# Fitting a nanobody to a thioredoxin domain

How does a binder grip a surface where greasy side chains, backbone polar groups and a charged arginine lie side by side? That is the problem posed by this site on a thioredoxin domain-containing protein from Gammaproteobacteria.

Target: MRMRFPVLTQFDFHHRLAETPGTALVLFTAPGCGACRRMRAALAALAPEHPEWRIFEVDAGQDLALTREFEVFHLPGLFLYRGGRYHAALEVASIPARVEAAVDALSAQPPEEAP

Starting nanobody: QVQLVESGGGLVQAGGSLRLSCAASGNISNFRLMGWYRQTPGSQRELVATIFRSPDYPAGNTNYVDSVKGRFTISGDNAKNTVYLQMSSLKPEDTAVYYCNLYQLSDTSPPKGDYWGQGTQVTVSS

The two are predicted to dock like this:
């Protein structure tokens, strides 16, 4: 069984993200989603090489309030937070190098407006 | 392309019970949340209960707002794309319009969408 990253809910999401310095990634998944498992695997491969990253999950099959807030319809959803604030959505293949490059590229740009 | 048909609202005495139902038809995703929200005049709709279904979870995972835990039970008939809310030990503060909601997810190409029913009034007299 593949381990999940720490799960956030509508009750702790905004507080936990606001208190997280540096780079945070938020992965929206649901049970039975193969694409979600592939993205989780890519992030798990990256995590040891980025100990400064914080990676969280939201269960889109349980927390509809967050899922609706971020307008997640296509799974998985992946979002970048920087310095406790929303930065960008990542639309990238679930390949570790591609995810890493996307994080680097987006981090170099100004934050996008949250959904 | 999705239609929601709600039923089961009405007037009930405090302590009583009601059962709401909502049937979905049309292009229904294998990955979906279905359930109820409720609304009183002057307030935003609040979640009451949802059930998530996917191919790996045909029985569904449930979620409830704290104020109804132990009193309301959401369940479903997967073959009919129908969910039920059994409401027990009803209180005057449960009085609201109850809206069926279907939120469709996709891990490939949509059907996507956030669909709402017309709403059904539940009134609990003291």
């Amino acid at each position: 069984m593949r381990m999940r990253f720490p799960v956030l809910t509508q009750f702790d999401f905004h507080h936990r993200l606001a208190e997280t310095p540096g780079t945070a990634l938020v992965l929206f998944t649901a049970p039975g989603c193969g694409a979600c498992r592939r993205m989780r695997a890519a992030l798990a491969a990256l995590a040891p090489e980025h100990p400064e990253w914080r990676i969280f999950e939201v269960d889109a099959g349980q927390d509809l309030a967050l899922t609706r807030e971020f307008e997640v319809f296509h799974l998985p959803g992946l979002f970048l937070y920087r310095g406790g604030r929303y930065h960008a959505a990542l639309e990238v293949a679930s390949i570790p190098a591609r995810v890493e490059a996307a994080v680097d590229a987006l981090s170099a740009q100004p934050p996008e407006e949250a959904p | 392309q999705v239609q929601l048909v709600e039923s089961g609202g009405g007037l009930v005495q405090a302590g009583g019970s009601l059962r709401l139902s909502c049937a979905a038809s049309g292009n229904i995703s294998n990955f979906r949340l279905m359930g109820w929200y409720r609304q009183t005049p002057g307030s935003q709709r609040e979640l009451v209960a949802t059930i998530f279904r996917s191919p790996d979870y045909p029985a569904g995972n449930t979620n409830y707002v704290d104020s109804v835990k132990g009193r309301f039970t959401i369940s479903g008939d997967n073959a009919k794309n129908t969910v039920y809310l059994q409401m027990s030990s009803l209180k005057p503060e449960d009085t609201a319009v109850y809206y069926c909601n279907l939120y469709q997810l996709s891990d490939t190409s949509p059907p996507k969408g956030d669909y709402w029913g017309q709403g059904t009034q539940v009134t609990v007299s003291s």

Numbering is sequential along each chain, not an antibody scheme. Structures and outcomes are all computed, with nothing measured at the bench. Each variant is compared with the working design, the best so far, and every replacement is in the nanobody.

## CDR3 and its partners in CDR1 and CDR2

What comes of Y to L at position 103 with K to M at position 112, both in CDR3? Prediction: far lower affinity. Y103 lies against target L64, T67, R68, V72 and F73 and hydrogen-bonds to the backbone there, while K112 touches F73. The variant has no reliable pose, but losing the tyrosine's ring and hydroxyl is a plausible cost.

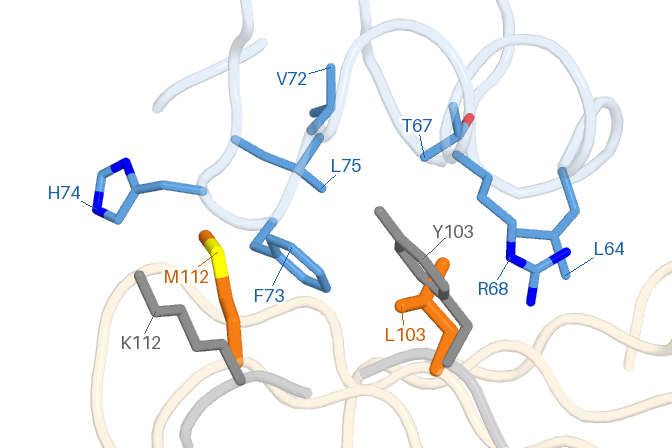
Y to L at 103 and K to M at 112, overlaid on the earlier pose near target R68 and F73, with old side chains gray, new ones orange and the target blue. Here and below, any dashes link polar atoms that lie close in one sampled model; some don't hold up in repeat predictions, and the text doesn't count them.

How about K to R at position 112? Prediction: essentially no change. Both long, positive side chains rest on target F73, and the working design keeps lysine.

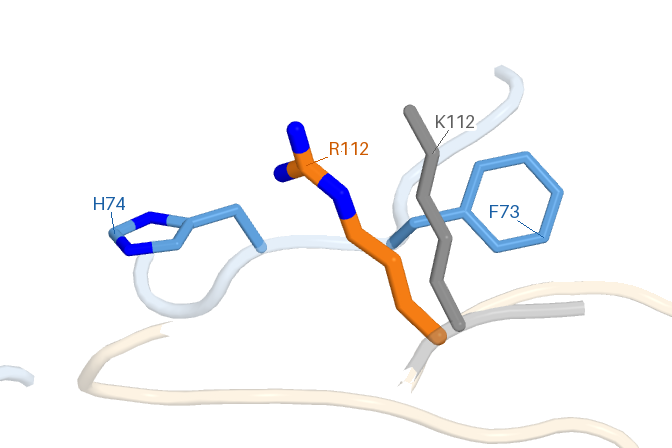
K to R at 112, beside target F73 and H74.

What about F to T at position 52 in CDR2 with L to Y at position 105 in CDR3? Prediction: the variant binds worse. F52 covers target A30, P31 and G61, and L105 meets target F73 and L75. Either nonpolar contact could suffer, but the new pose is too uncertain to say.

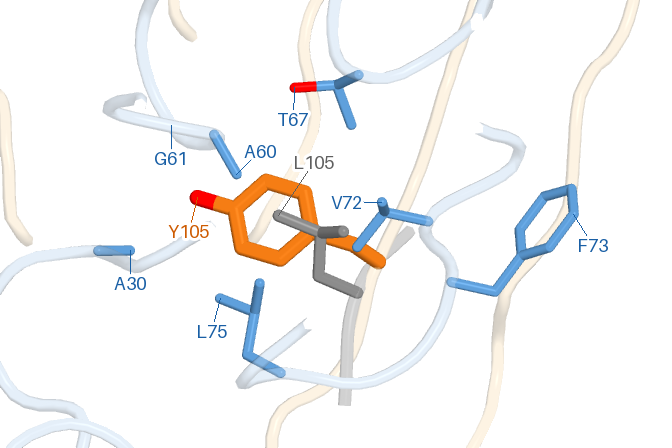
L to Y at 105, near target V72, F73 and L75.

And F to T at position 52 with D to E at position 114 in CDR3? Prediction: affinity is much lower. D114 forms a salt bridge with target R68. Glutamate keeps the charge but adds length, while threonine removes a ring; no dependable pose emerges to separate their effects.

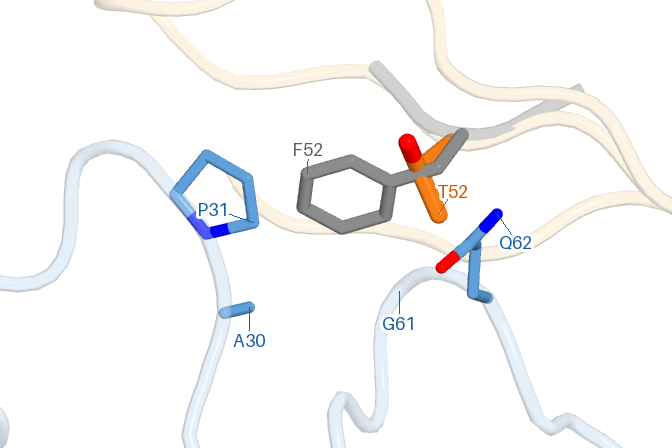
F to T at 52, near target A30, P31 and G61.

What does G to A at position 113 in CDR3 do? Prediction: it binds worse. Glycine only grazes target F73, and alanine makes no lasting contact. Nanobody Y103 loses its hydrogen bond to target T67, and D114 leaves F73, suggesting that the loop's shape depends on glycine.

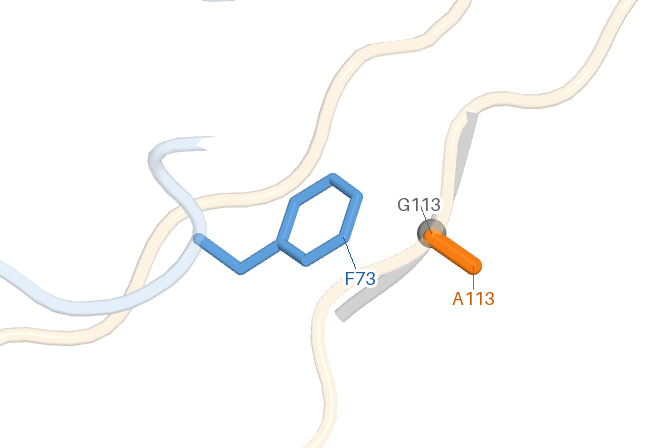
G to A at 113, near target F73.

How does L to V at position 105 fare? Prediction: far worse binding. No trustworthy pose results, but the shorter, beta-branched valine may fail to fill leucine's place against target F73 and L75.

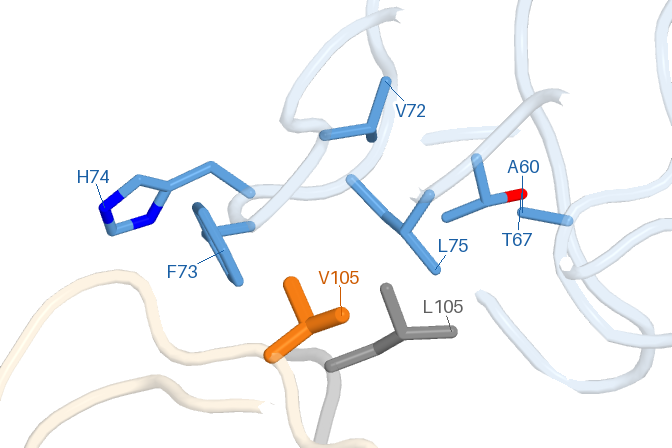
L to V at 105, near target F73 and L75.

What follows from F to V at position 31 in CDR1 with D to W at position 114? Prediction: a large drop in affinity. Nanobody F31 rests on target G32 and C33. The new pose is unresolved, but tryptophan cannot supply aspartate's salt bridge to target R68, a likely liability.

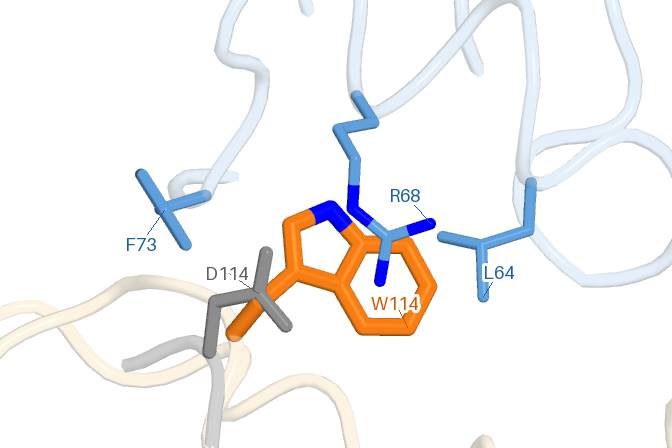
D to W at 114, overlaid on the earlier pose near target R68 and F73.

What about L to Y at position 105 alone? Prediction: lower affinity. Tyrosine keeps target F73 and L75, adds A60, T67 and V72, and hydrogen-bonds to the backbone of A60. However, nanobody S106 and T108 lose backbone hydrogen bonds to target L75 and H74, and Y103 leaves V72. The larger ring apparently displaces its neighbours.

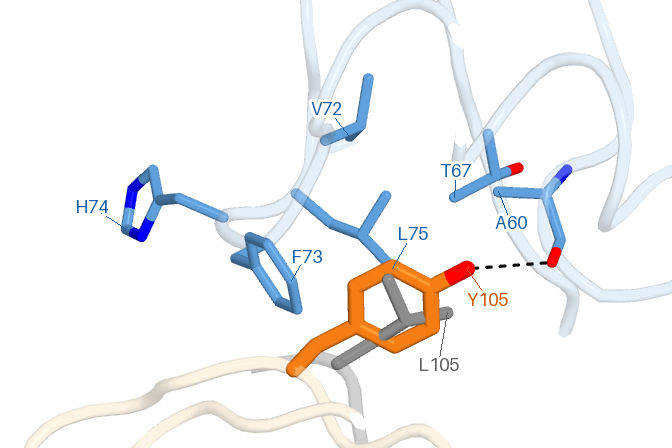
L to Y at 105, among target A60, T67, V72, F73 and L75.

How do F to N at position 52 and D to T at position 56, both in CDR2, fare? Prediction: the pair binds worse. Originally F52 covers target P31 and D56 touches target G32. The pose is uncertain, though polar asparagine seems a poor substitute for a ring against proline.

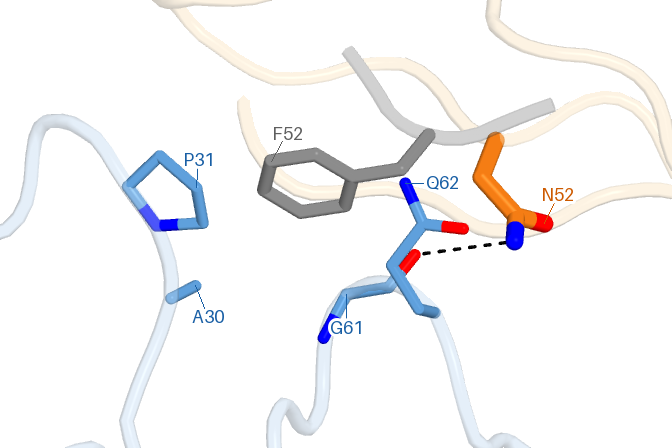
F to N at 52, near target A30, P31 and G61.

What of N to M at position 101 with D to Y at position 114, both in CDR3? Prediction: affinity falls sharply. N101 hydrogen-bonds to target R68, and D114 pairs with its charge. No credible pose remains, perhaps because the arginine loses both partners at once.

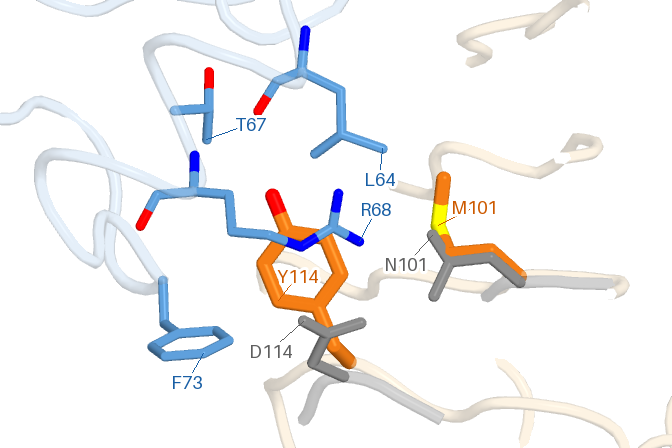
N to M at 101 and D to Y at 114, overlaid on the earlier pose around target R68.

And D to Y at position 56 with Q to W at position 104 in CDR3? Prediction: much worse binding. D56 touches target G32, and Q104 merely brushes target F73. With no reliable pose, these modest contacts leave the loss unexplained.

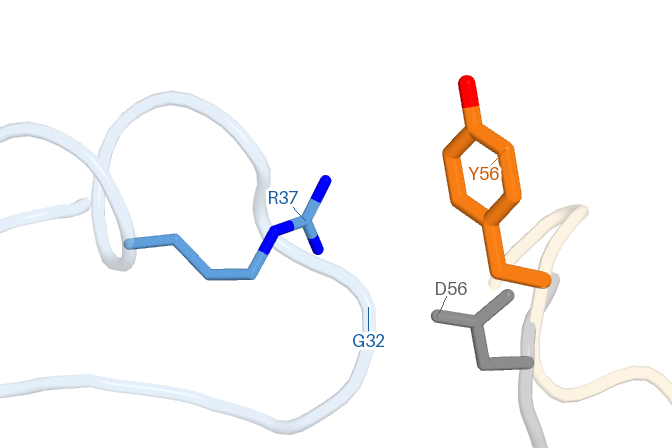
D to Y at 56, near target G32 and R37.

## The contacts around target C33

What happens with F to I at position 31 and Y to W at position 103? Prediction: affinity is about level. Isoleucine keeps target C33 but not G32. Tryptophan preserves the aromatic packing and the hydrogen bond to target V72, adding contact with E71 but losing the bond to T67. Nanobody L33 also leaves target L64. Neither replacement is kept.

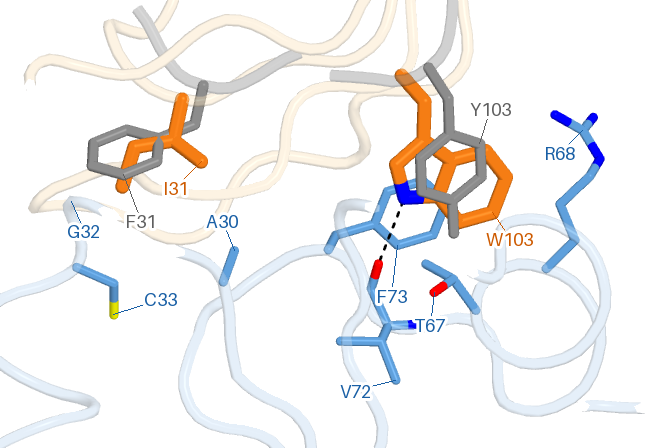
F to I at 31 and Y to W at 103, near target C33, R68 and F73.

What about F to I at position 31 with D to E at position 107 in CDR3? Prediction: the variant binds far better. Aspartate only skims the target, whereas glutamate lies against target C33 and A35 and hydrogen-bonds to the backbone of G34 and A35. These begin a helix, where free NH groups suit a carboxylate. I31 makes only light contact, and nanobody K112 leaves target F73. Glutamate's reach is the likelier cause, though it is not tested alone. Both replacements enter the working design.

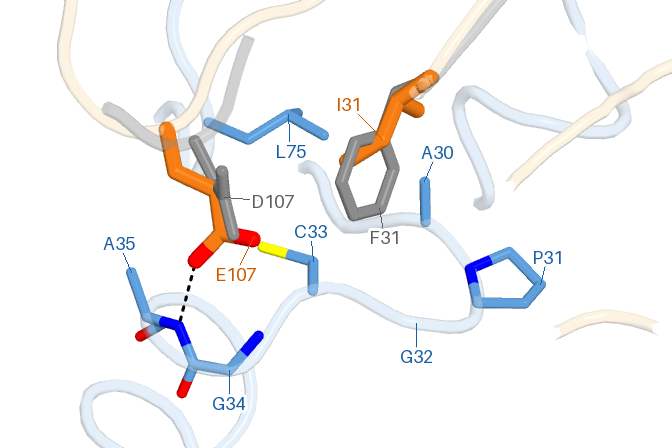
F to I at 31 and D to E at 107, near target C33, G34 and A35.

## The CDR3 turn near target H74

How does P to S at position 110 fare? Prediction: affinity is higher. Proline grazes target H74, and serine has no consistent contact, so direct interactions do not explain the gain. Nanobody K112 returns to target F73, possibly through a more flexible loop. Serine is carried forward.

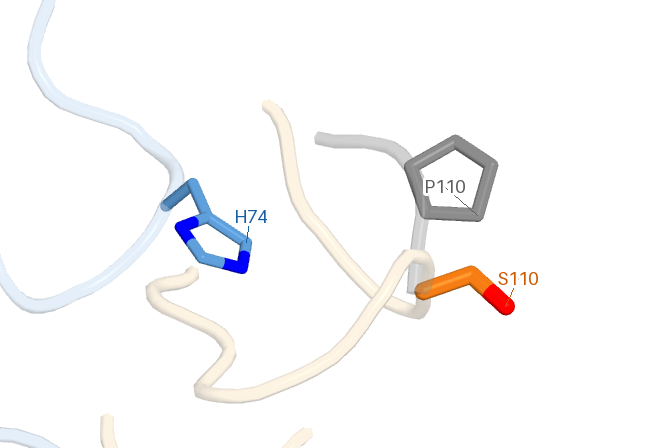
P to S at 110, near target H74.

## The target's loop backbone and R68

What comes of L to T at position 33 in CDR1 with S to N at position 54 in CDR2? Prediction: it binds better. Threonine keeps leucine's contact with target L64 and turns packing against G61 into a backbone hydrogen bond. Serine bonds to the backbone of target P31; asparagine also reaches G32.

Nanobody T62 gains a hydrogen bond to target Q62, and L105 reaches target A60, while I31 loses contact with target C33 and D56 a hydrogen bond to G32. Either replacement could be responsible, and both are kept.

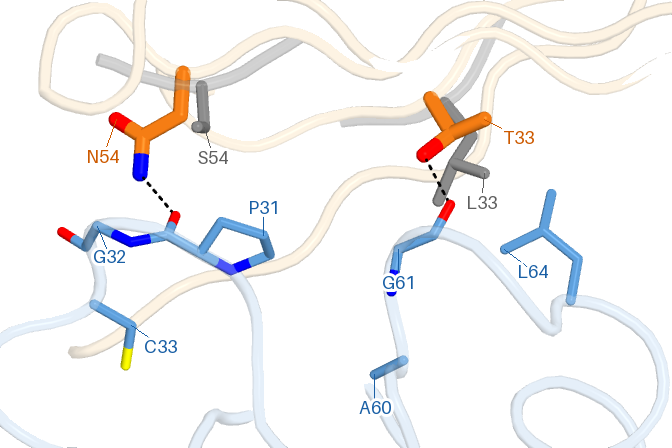
L to T at 33 and S to N at 54, near target P31, G32, G61 and L64.

What does N to D at position 101 do? Prediction: no appreciable difference. A hydrogen bond to target R68 becomes a salt bridge, perhaps adding little because nanobody D114 already balances that charge. Asparagine stays.

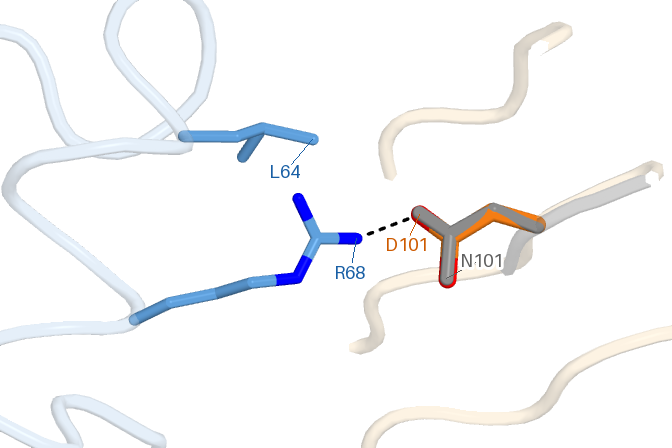
N to D at 101, beside target L64 and R68.

## What this target wants

The best design carries I31, T33, N54, E107 and S110, and is predicted to bind far better than the start.

Final nanobody: QVQLVESGGGLVQAGGSLRLSCAASGNISNIRTMGWYRQTPGSQRELVATIFRNPDYPAGNTNYVDSVKGRFTISGDNAKNTVYLQMSSLKPEDTAVYYCNLYQLSETSSPKGDYWGQGTQVTVSS

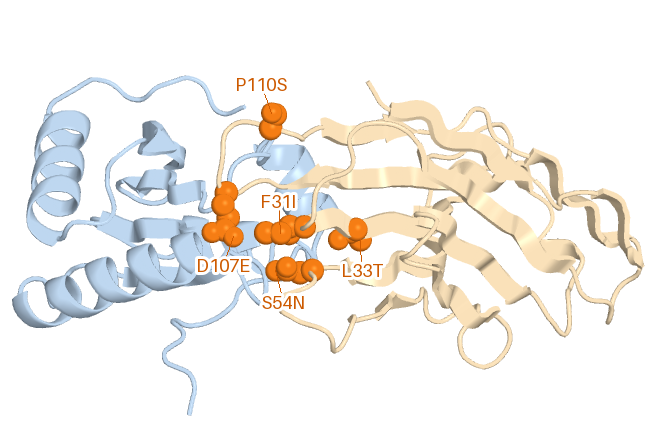
The final complex, target pale blue and nanobody pale orange, with changed side chains as orange spheres.

The predictions favor a nonpolar core on the nanobody: a large aromatic at 103, leucine at 105 against target F73 and L75, and phenylalanine at 52 over target P31. Target R68 is well served by D114, Y37 and either asparagine or aspartate at 101. Around that core, they favor polar side chains that reach target backbone: E107 at the helix start, T33 at G61, and N54 at P31 and G32. Serine is preferred to proline at 110, and lysine or arginine suits 112.

The models argue against valine or tyrosine at 105, alanine at 113, and anything likely to disturb the backbone pairing of nanobody S106. Replacing F52 or D114, or shrinking Y103, also looks risky, although that evidence comes only from paired replacements.